# Designing a minibinder against a Maricaulis BLUF domain protein

The target is a BLUF domain-containing protein from Maricaulis.

Target sequence: MLHRMVLTARSEIDLGAGSLSGPLGFLLTACMKTSIENCLTGEMAWQGDQFFLVMEGERRPLLRFLASARRDARLSQMRRLEFSAIDQREFETWSVGQRTGKGVVGVEALTAGEVRALIRDITNQNRIATSPRLILAA

Starting binder sequence: MSSSGFSFKELKRFYKKNVSLYFTLAEIVAEENGKSPKEIKKEAKKFQKLLSKATSKKELKKIFKAATKVVEKLMKKAS

The predicted pose of the binder on its target:
Amino acid sequence: MLHRMVLTARSEIDLGAGSLSGPLGFLLTACMKTSIENCLTGEMAWQGDQFFLVMEGERRPLLRFLASARRDARLSQMRRLEFSAIDQREFETWSVGQRTGKGVVGVEALTAGEVRALIRDITNQNRIATSPRLILAA
Amino acid sequence: MSSSGFSFKELKRFYKKNVSLYFTLAEIVAEENGKSPKEIKKEAKKFQKLLSKATSKKELKKIFKAATKVVEKLMKKAS
């Protein structure tokens, strides 16, 4: 049965100005590798040292991702704000976005719905490309 | 179909889109460091052809795993 999971976390590594050449890039690619290997879809966003994630997939793969993330020393303050059954996926693949500036004030008080809206705003405004450019260029 | 996971056709489309995204991250790293994306684009095309020709879910997963290793290497080289 498909589920949706909403997570927030704090980065224990310096994310810099959002450069992918350093620790942020390694963390992002590692998280994406794990999620894709488990056939998860969703949106990932960050601002300041705060990570936001909405994921969709089968129940057990989602729980495996969460368990792996909780063991990752690069992440702290992991919170599962939602884990709910859904009828169908909202996302066909992954979208990634970042927003500059300091972290969201009062992030610990945000609801799952507010976090999902925040992720959508960030990925819509500051999306890192998710289209298969090689397919389109061919 | 979405509730039970991906069909072979859907899994192929899923991997092709995500491999493209993965290689895009490497291209961004190269651009940040003033380096040519040519080798990265060449490897991305190679993996897209391999994914297109794959005939089983097991083969798709193997190609994806190989692609992630290549992207990690290319990102280190570019950074």

Every structure and outcome here comes from computational prediction, not from laboratory measurement.

## Design 1: K17A

Binder K17, in helix 1, forms a salt bridge with target E92 and rests against target T93. What the K17A variant does to predicted binding, relative to the starting design, is essentially nothing. A17 keeps the T93 contact without the salt bridge, and binder L21 picks up target A129. The charge pair appears dispensable. The starting design remains the incumbent, the best so far and the basis for the next design.

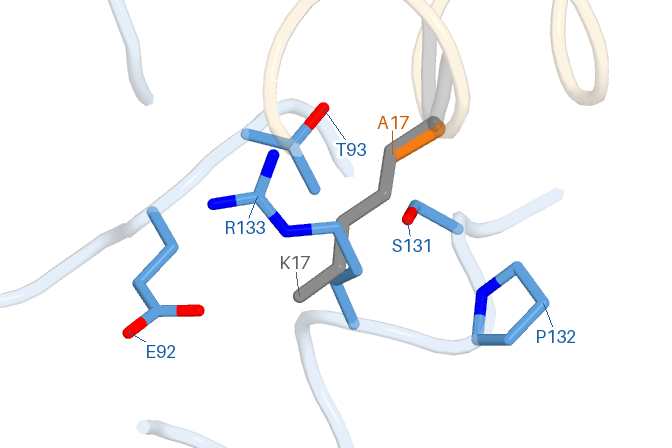
K17A, with the old side chain in gray, the new one in orange, and target residues including E92 and T93 in blue. In every panel, a dashed line is a polar contact in that particular model; the text goes by what most predictions agree on, which may be fewer bonds.

## Design 2: S3Y and E32S

Binder loop residue S3 grazes target E58, while binder E32, in helix 1, hydrogen-bonds to target S19 and S21 and to the backbone of L20 and S21. S3Y with E32S yields a far looser predicted binder, so the incumbent stays. Y3 only brushes the target, S32 scarcely reaches S21, and the pose shifts. Serine is probably too short to maintain the hydrogen bonds, although this pair alone cannot assign the blame.

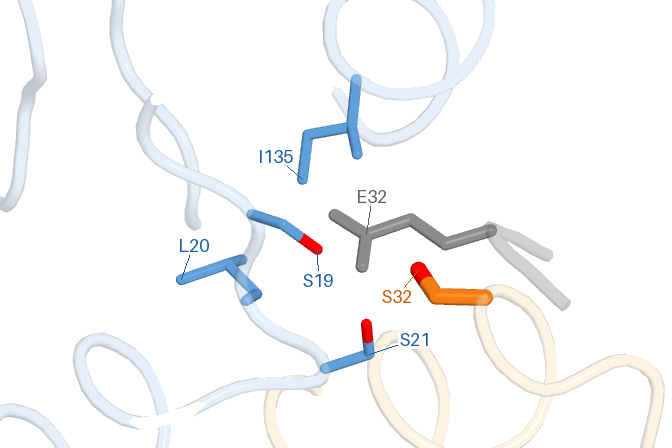
E32S beside target S19, L20 and S21.

## Design 3: L11F and S20D

In binder helix 1, L11 lies at the edge of target C39, and S20 has no lasting contact. Provided L11F and S20D are present, the binder's hold is predicted to loosen, and both are dropped. F11 settles against C39 while binder F6 loses it, and D20 stays unengaged. A new salt bridge from binder R13 to target E92 does not rescue the design. The phenylalanines may compete for C39, but a cost from the aspartate cannot be excluded.

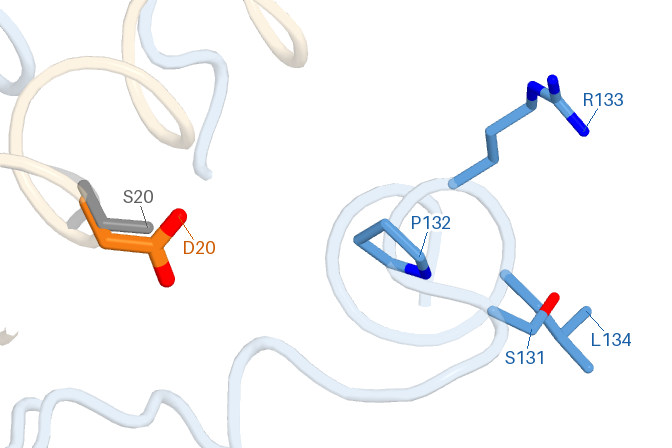
S20D with target S131, P132, R133 and L134.

## Design 4: S3Y and A44L

Binder S3 skims target E58, and A44, in binder helix 2, makes no regular contact. In terms of predicted binding, S3Y with A44L leaves the binder on par with the incumbent, which stays. Y3 now leans on target C39, and L44 remains out of contact. Since the tyrosine is tolerated here, E32S becomes the likelier cause of the loss in design 2.

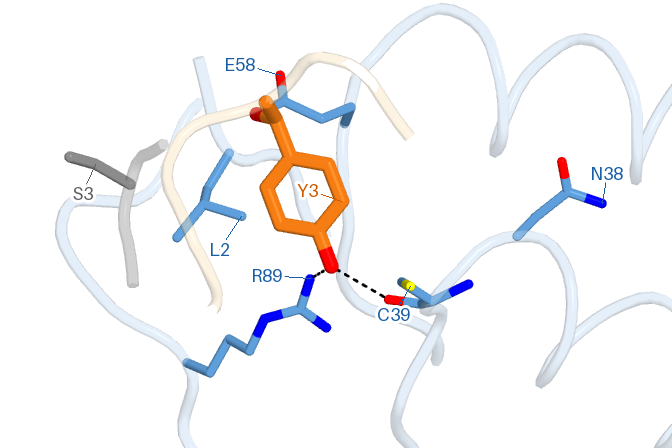
S3Y near target C39, E58 and R89, with the old binder superimposed on the new pose.

## Design 5: F64L and S79D

Binder F64, in helix 3, lies against target I36 and E37, and the binder's terminal S79 just reaches target S21. What the F64L and S79D variant does to modelled binding is reduce it, so it is set aside. L64 retains I36 but loses E37, while D79 hydrogen-bonds to the backbone of target G22. Leucine may cover the target helix less fully than the ring does, though the mutations are not separated.

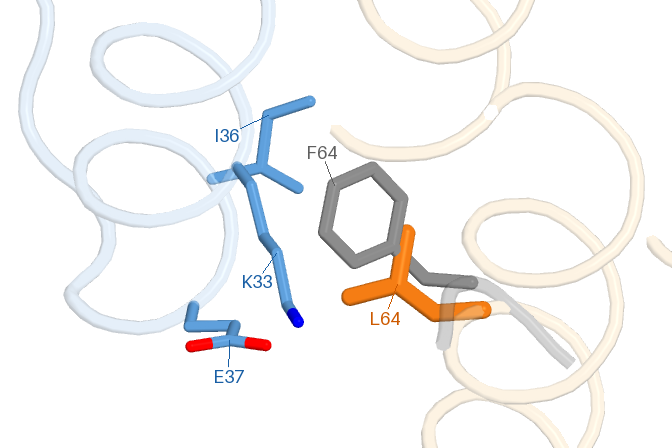
F64L facing target K33, I36 and E37.

## Design 6: K16V and K17L

In binder helix 1, K16 has no stable partner, whereas K17 engages target E92 and T93. K16V and K17L, applied together, yield a binder computed to be equivalent to the incumbent, and neither is adopted. V16 stays unengaged, L17 rests on E92 and T93, and binder R13 forms a salt bridge with E92. Again the lysine's charge seems optional, perhaps helped here by the arginine standing in.

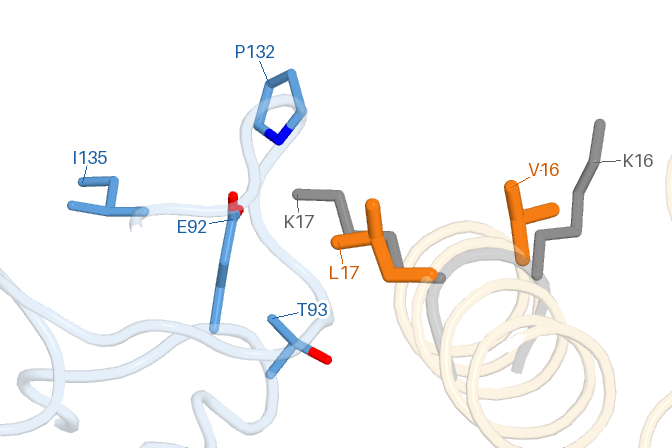
K16V and K17L with target E92, T93 and P132.

## Design 7: T24N

Binder T24, in helix 1, has only glancing contact with target R133. With T24N present, the binder's grip is expected to hold steady, leaving the incumbent in place. N24 brushes target A129, S131 and P132. Exchanging small polar residues at the rim of the interface probably leaves little to gain or lose.

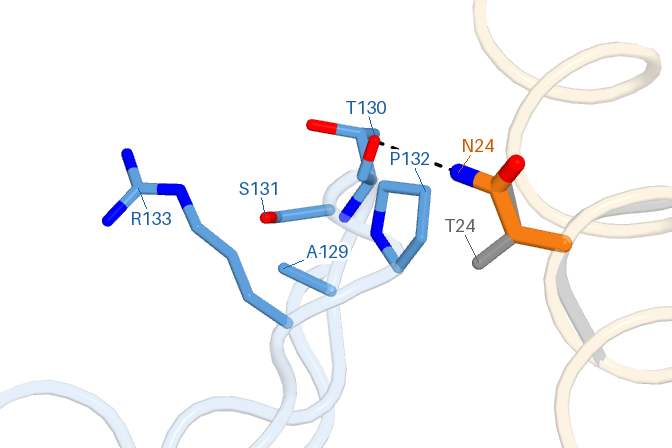
T24N alongside target A129, S131, P132 and R133.

## Design 8: Y22M and E32D

Binder Y22, in helix 1, lies across target T29, M32 and K33 and hydrogen-bonds to the T29 backbone. Binder E32 holds the target's S19–S21 loop. In terms of predicted binding, Y22M with E32D makes the binder inferior to the incumbent, and the pair is discarded. Both new side chains make only faint contact, and binder M75 loses T29. Aspartate keeps the charge but is one carbon shorter, suggesting that reach matters, although the thinner packing at binder position 22 may also contribute.

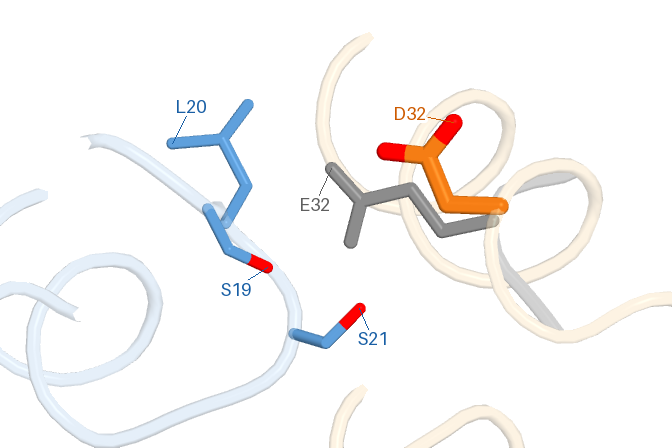
E32D next to target S19, L20 and S21.

## Design 9: S2Y and Y22D

S2, in the binder's opening loop, has no consistent contact, while binder Y22 covers target T29, M32 and K33. What the S2Y and Y22D variant does to predicted binding is reduce it sharply, and the incumbent stands. The binder cannot be placed reliably, so there are no new contacts to interpret. One plausible cause is the cost of burying a carboxylate against a largely nonpolar patch.

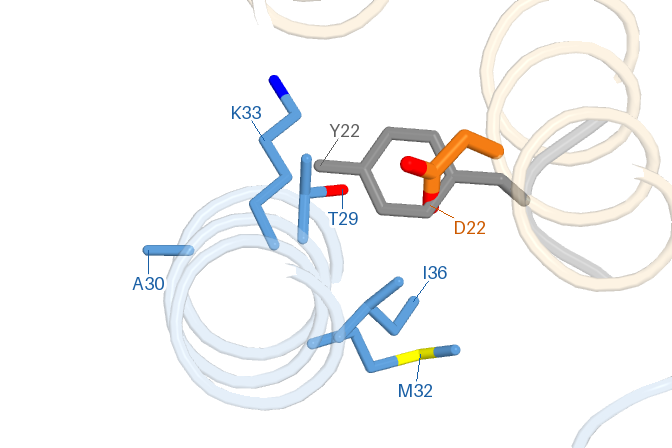
Y22D with target T29, M32, K33 and I36.

## Design 10: N18K and E32N

Binder N18, in helix 1, touches target I36 and hydrogen-bonds to target T93, while binder E32 bonds to the target's S19–S21 loop. N18K and E32N together yield a much looser binder in the prediction and are rejected. No trustworthy arrangement of the complex emerges. Lysine may fit poorly between I36 and T93, and asparagine lacks glutamate's length and charge, so either could be responsible.

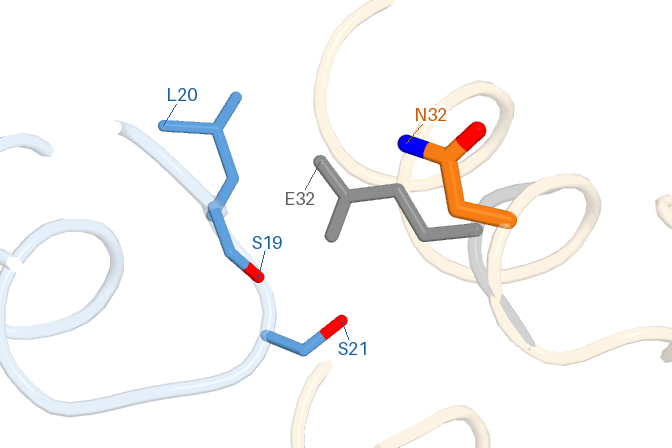
E32N near target S19, L20 and S21, with the variant superimposed on the earlier design's pose.

## Design 11: Y22L and L25I

Binder Y22 contacts target T29, M32 and K33, and binder L25, a turn along helix 1, contacts target L28 and M32. Provided Y22L and L25I are present, the binder's hold is predicted to tighten, and this design becomes the incumbent. L22 sits on T29 and M32, I25 sits on L28 and T29, and binder K76 gains target F26. The tyrosine's hydrogen bond to the T29 backbone thus appears unnecessary. The two branched side chains may fit the target helix better, but the credit belongs to the pair.

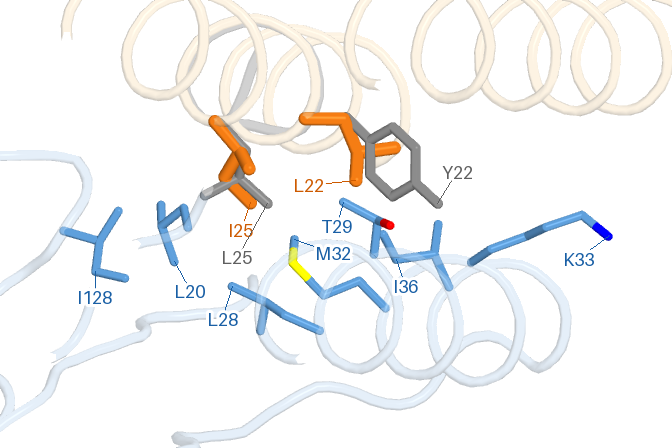
Y22L and L25I opposite target L28, T29, M32 and K33.

## Design 12: L21F and E32H

Binder L21, in helix 1, nestles against target M32 and W94, and binder E32 still bonds to the target's S19–S21 loop. In terms of modelled binding, L21F with E32H makes the binder far inferior to the incumbent, so neither is kept. F21 trades W94 for target V96, H32 finds no lasting partner, and binder L22 and I25 both lose target T29. Losing the loop's hydrogen bonds is a likely cause, though the larger ring could also disturb the packing.

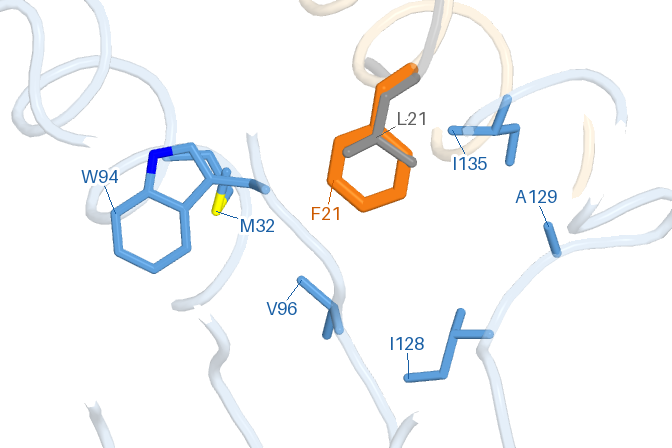
L21F among target M32, W94 and V96.

## Design 13: L11I and F64K

Binder L11 grazes target C39, and binder F64 covers target I36 and E37. What the L11I and F64K variant does to computed binding is greatly reduce it, leaving the incumbent unchanged. The binder's placement is too uncertain for contacts to explain the result. Lysine might seem a good partner for E37, but it may serve poorly as cover for nonpolar I36. A contribution from L11I remains possible.

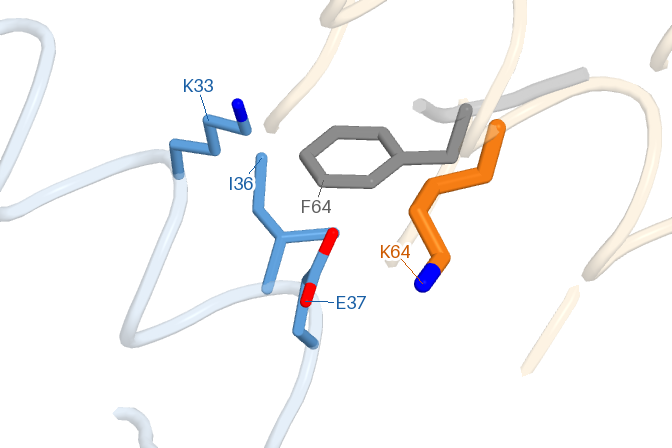
F64K with target K33, I36 and E37.

## Design 14: S4K and E32S

Binder loop residue S4 rests on target E58, and binder E32 engages target S19, L20 and S21. S4K and E32S, applied to this binder, yield a looser predicted complex and are not retained. K4 hardly meets E58 despite their opposite charges. S32 touches S21 without hydrogen bonding, and binder L21 and I25 each lose some packing. The result again points toward a need for glutamate, although S4K may share the cost.

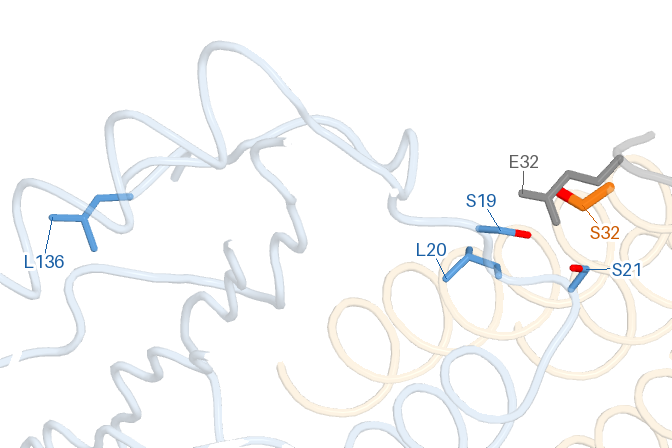
E32S shown with target S19, L20, S21 and L136.

## Design 15: S4G and F6M

In the binder's opening loop, S4 contacts target E58, and F6 contacts target C39 and R89. With S4G and F6M present, the binder's hold is expected to tighten, and both pass into the new incumbent. The G4 backbone hydrogen-bonds to R89, M6 makes only light contact, and binder F14 gains target L40. Glycine's flexibility and the removal of a rigid ring may let this region settle more comfortably, but their separate effects are unknown.

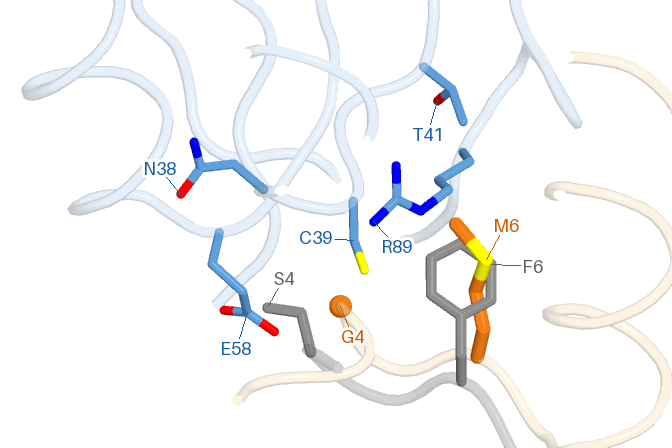
S4G and F6M near target C39, T41, E58 and R89.

## Design 16: V29A

Binder V29, in helix 1, sits against target L20 and S21. In terms of predicted binding, V29A makes the binder superior to the incumbent, which it replaces. A29 keeps both contacts. Elsewhere, binder S79 gains target F26, and binder N33 loses its hydrogen bond to S21. These contacts do not clearly explain the gain, but a smaller side chain may accommodate the target loop more easily.

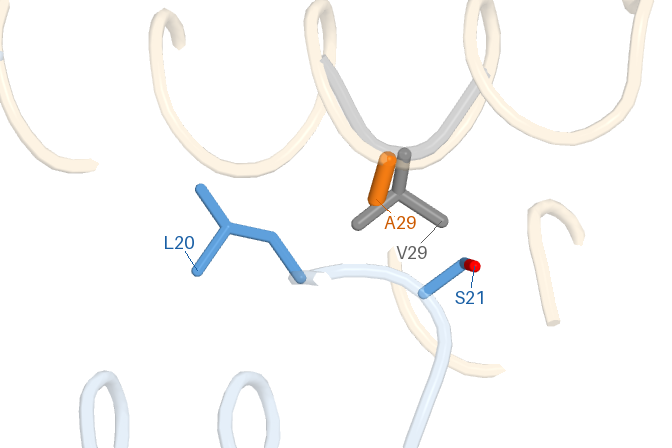
V29A beside target L20 and S21.

## Design 17: F14H and S79A

Binder F14, in helix 1, fits against target I36, C39, L40 and T41, while binder S79 touches target F26. What the F14H and S79A variant does to predicted binding is reduce it, so the incumbent remains. H14 keeps I36 and C39 and adds a hydrogen bond to the I36 backbone, but loses L40 and T41. A79 still touches F26, which makes the histidine the likelier cause.

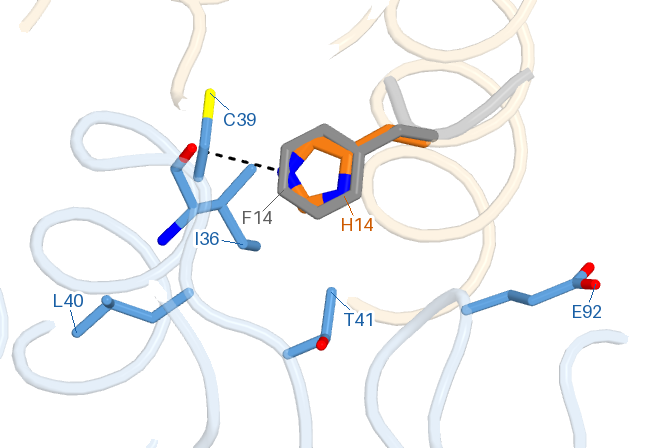
F14H with target I36, C39, L40 and T41.

## Design 18: F14H

Here binder F14, which contacts target I36, C39, L40 and T41, is mutated alone. F14H yields a looser modelled binder and is dropped. H14 again bonds to the I36 backbone while giving up L40 and T41, so this mutation suffices for a loss without S79A. The site seems to value a larger nonpolar ring above an added hydrogen bond.

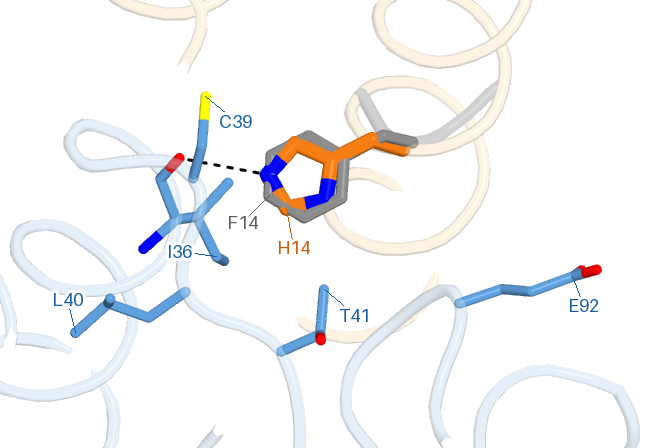
F14H near target I36, C39, L40, T41 and E92.

## Design 19: M75V

Binder M75, in helix 3, reaches target G25 and T29. Provided M75V is present, the binder's hold is predicted to loosen, so methionine stays. V75 touches target F26 instead, and binder L22 exchanges T29 for target I36. Valine is probably too short to fill the space beside G25, and new contacts elsewhere do not make up the difference.

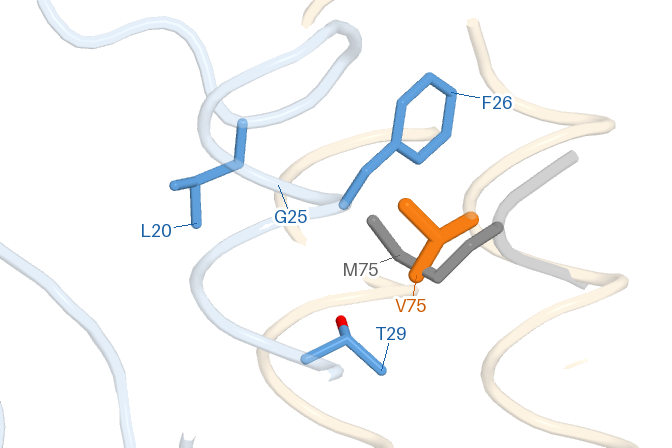
M75V facing target G25, F26 and T29.

## What this target wants from a binder

The best overall is design 16, which carries S4G, F6M, Y22L, L25I and V29A. It is predicted to bind far better than the start, with a confidently modelled interface.

Final binder sequence: MSSGGMSFKELKRFYKKNVSLLFTIAEIAAEENGKSPKEIKKEAKKFQKLLSKATSKKELKKIFKAATKVVEKLMKKAS

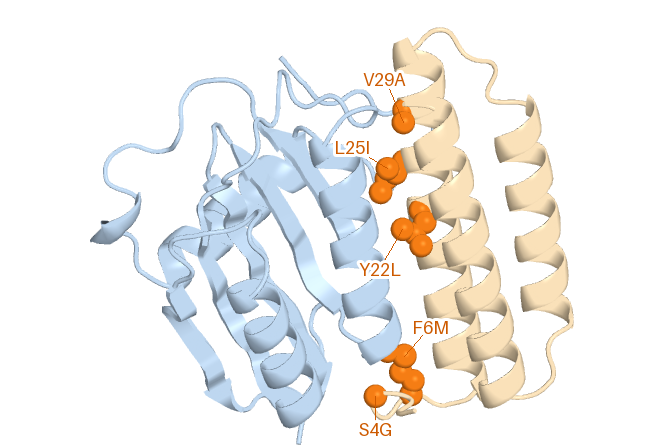
The final complex, with the target in pale blue, the binder in pale orange, and side chains that differ from the start as orange spheres.

The predictions favor a largely nonpolar face on binder helix 1. Phenylalanine at position 14 covers target I36, C39, L40 and T41, and leucine at 21 meets target W94 and V96. Leucine at 22 paired with isoleucine at 25 suits target L28, T29 and M32, while alanine at 29 is preferred to valine beside target L20 and S21. On binder helix 3, the favored choices are phenylalanine at 64, against target I36, and a long methionine at 75, against target G25 and T29. In the binder's opening loop, G4 and M6 are favored together.

Among polar contacts, the predictions most consistently favor binder E32 bonded to the target's S19–S21 loop. Every design that replaces it fares worse, although each also carries another mutation. Binder N18, bonded to target T93, seems worth keeping on thinner evidence, whereas the salt bridge from binder K17 is optional.

The predictions argue against histidine at binder position 14 and valine at 75. From paired mutations, they also discourage shortening or neutralizing binder E32 and placing charge at binder positions 22 or 64.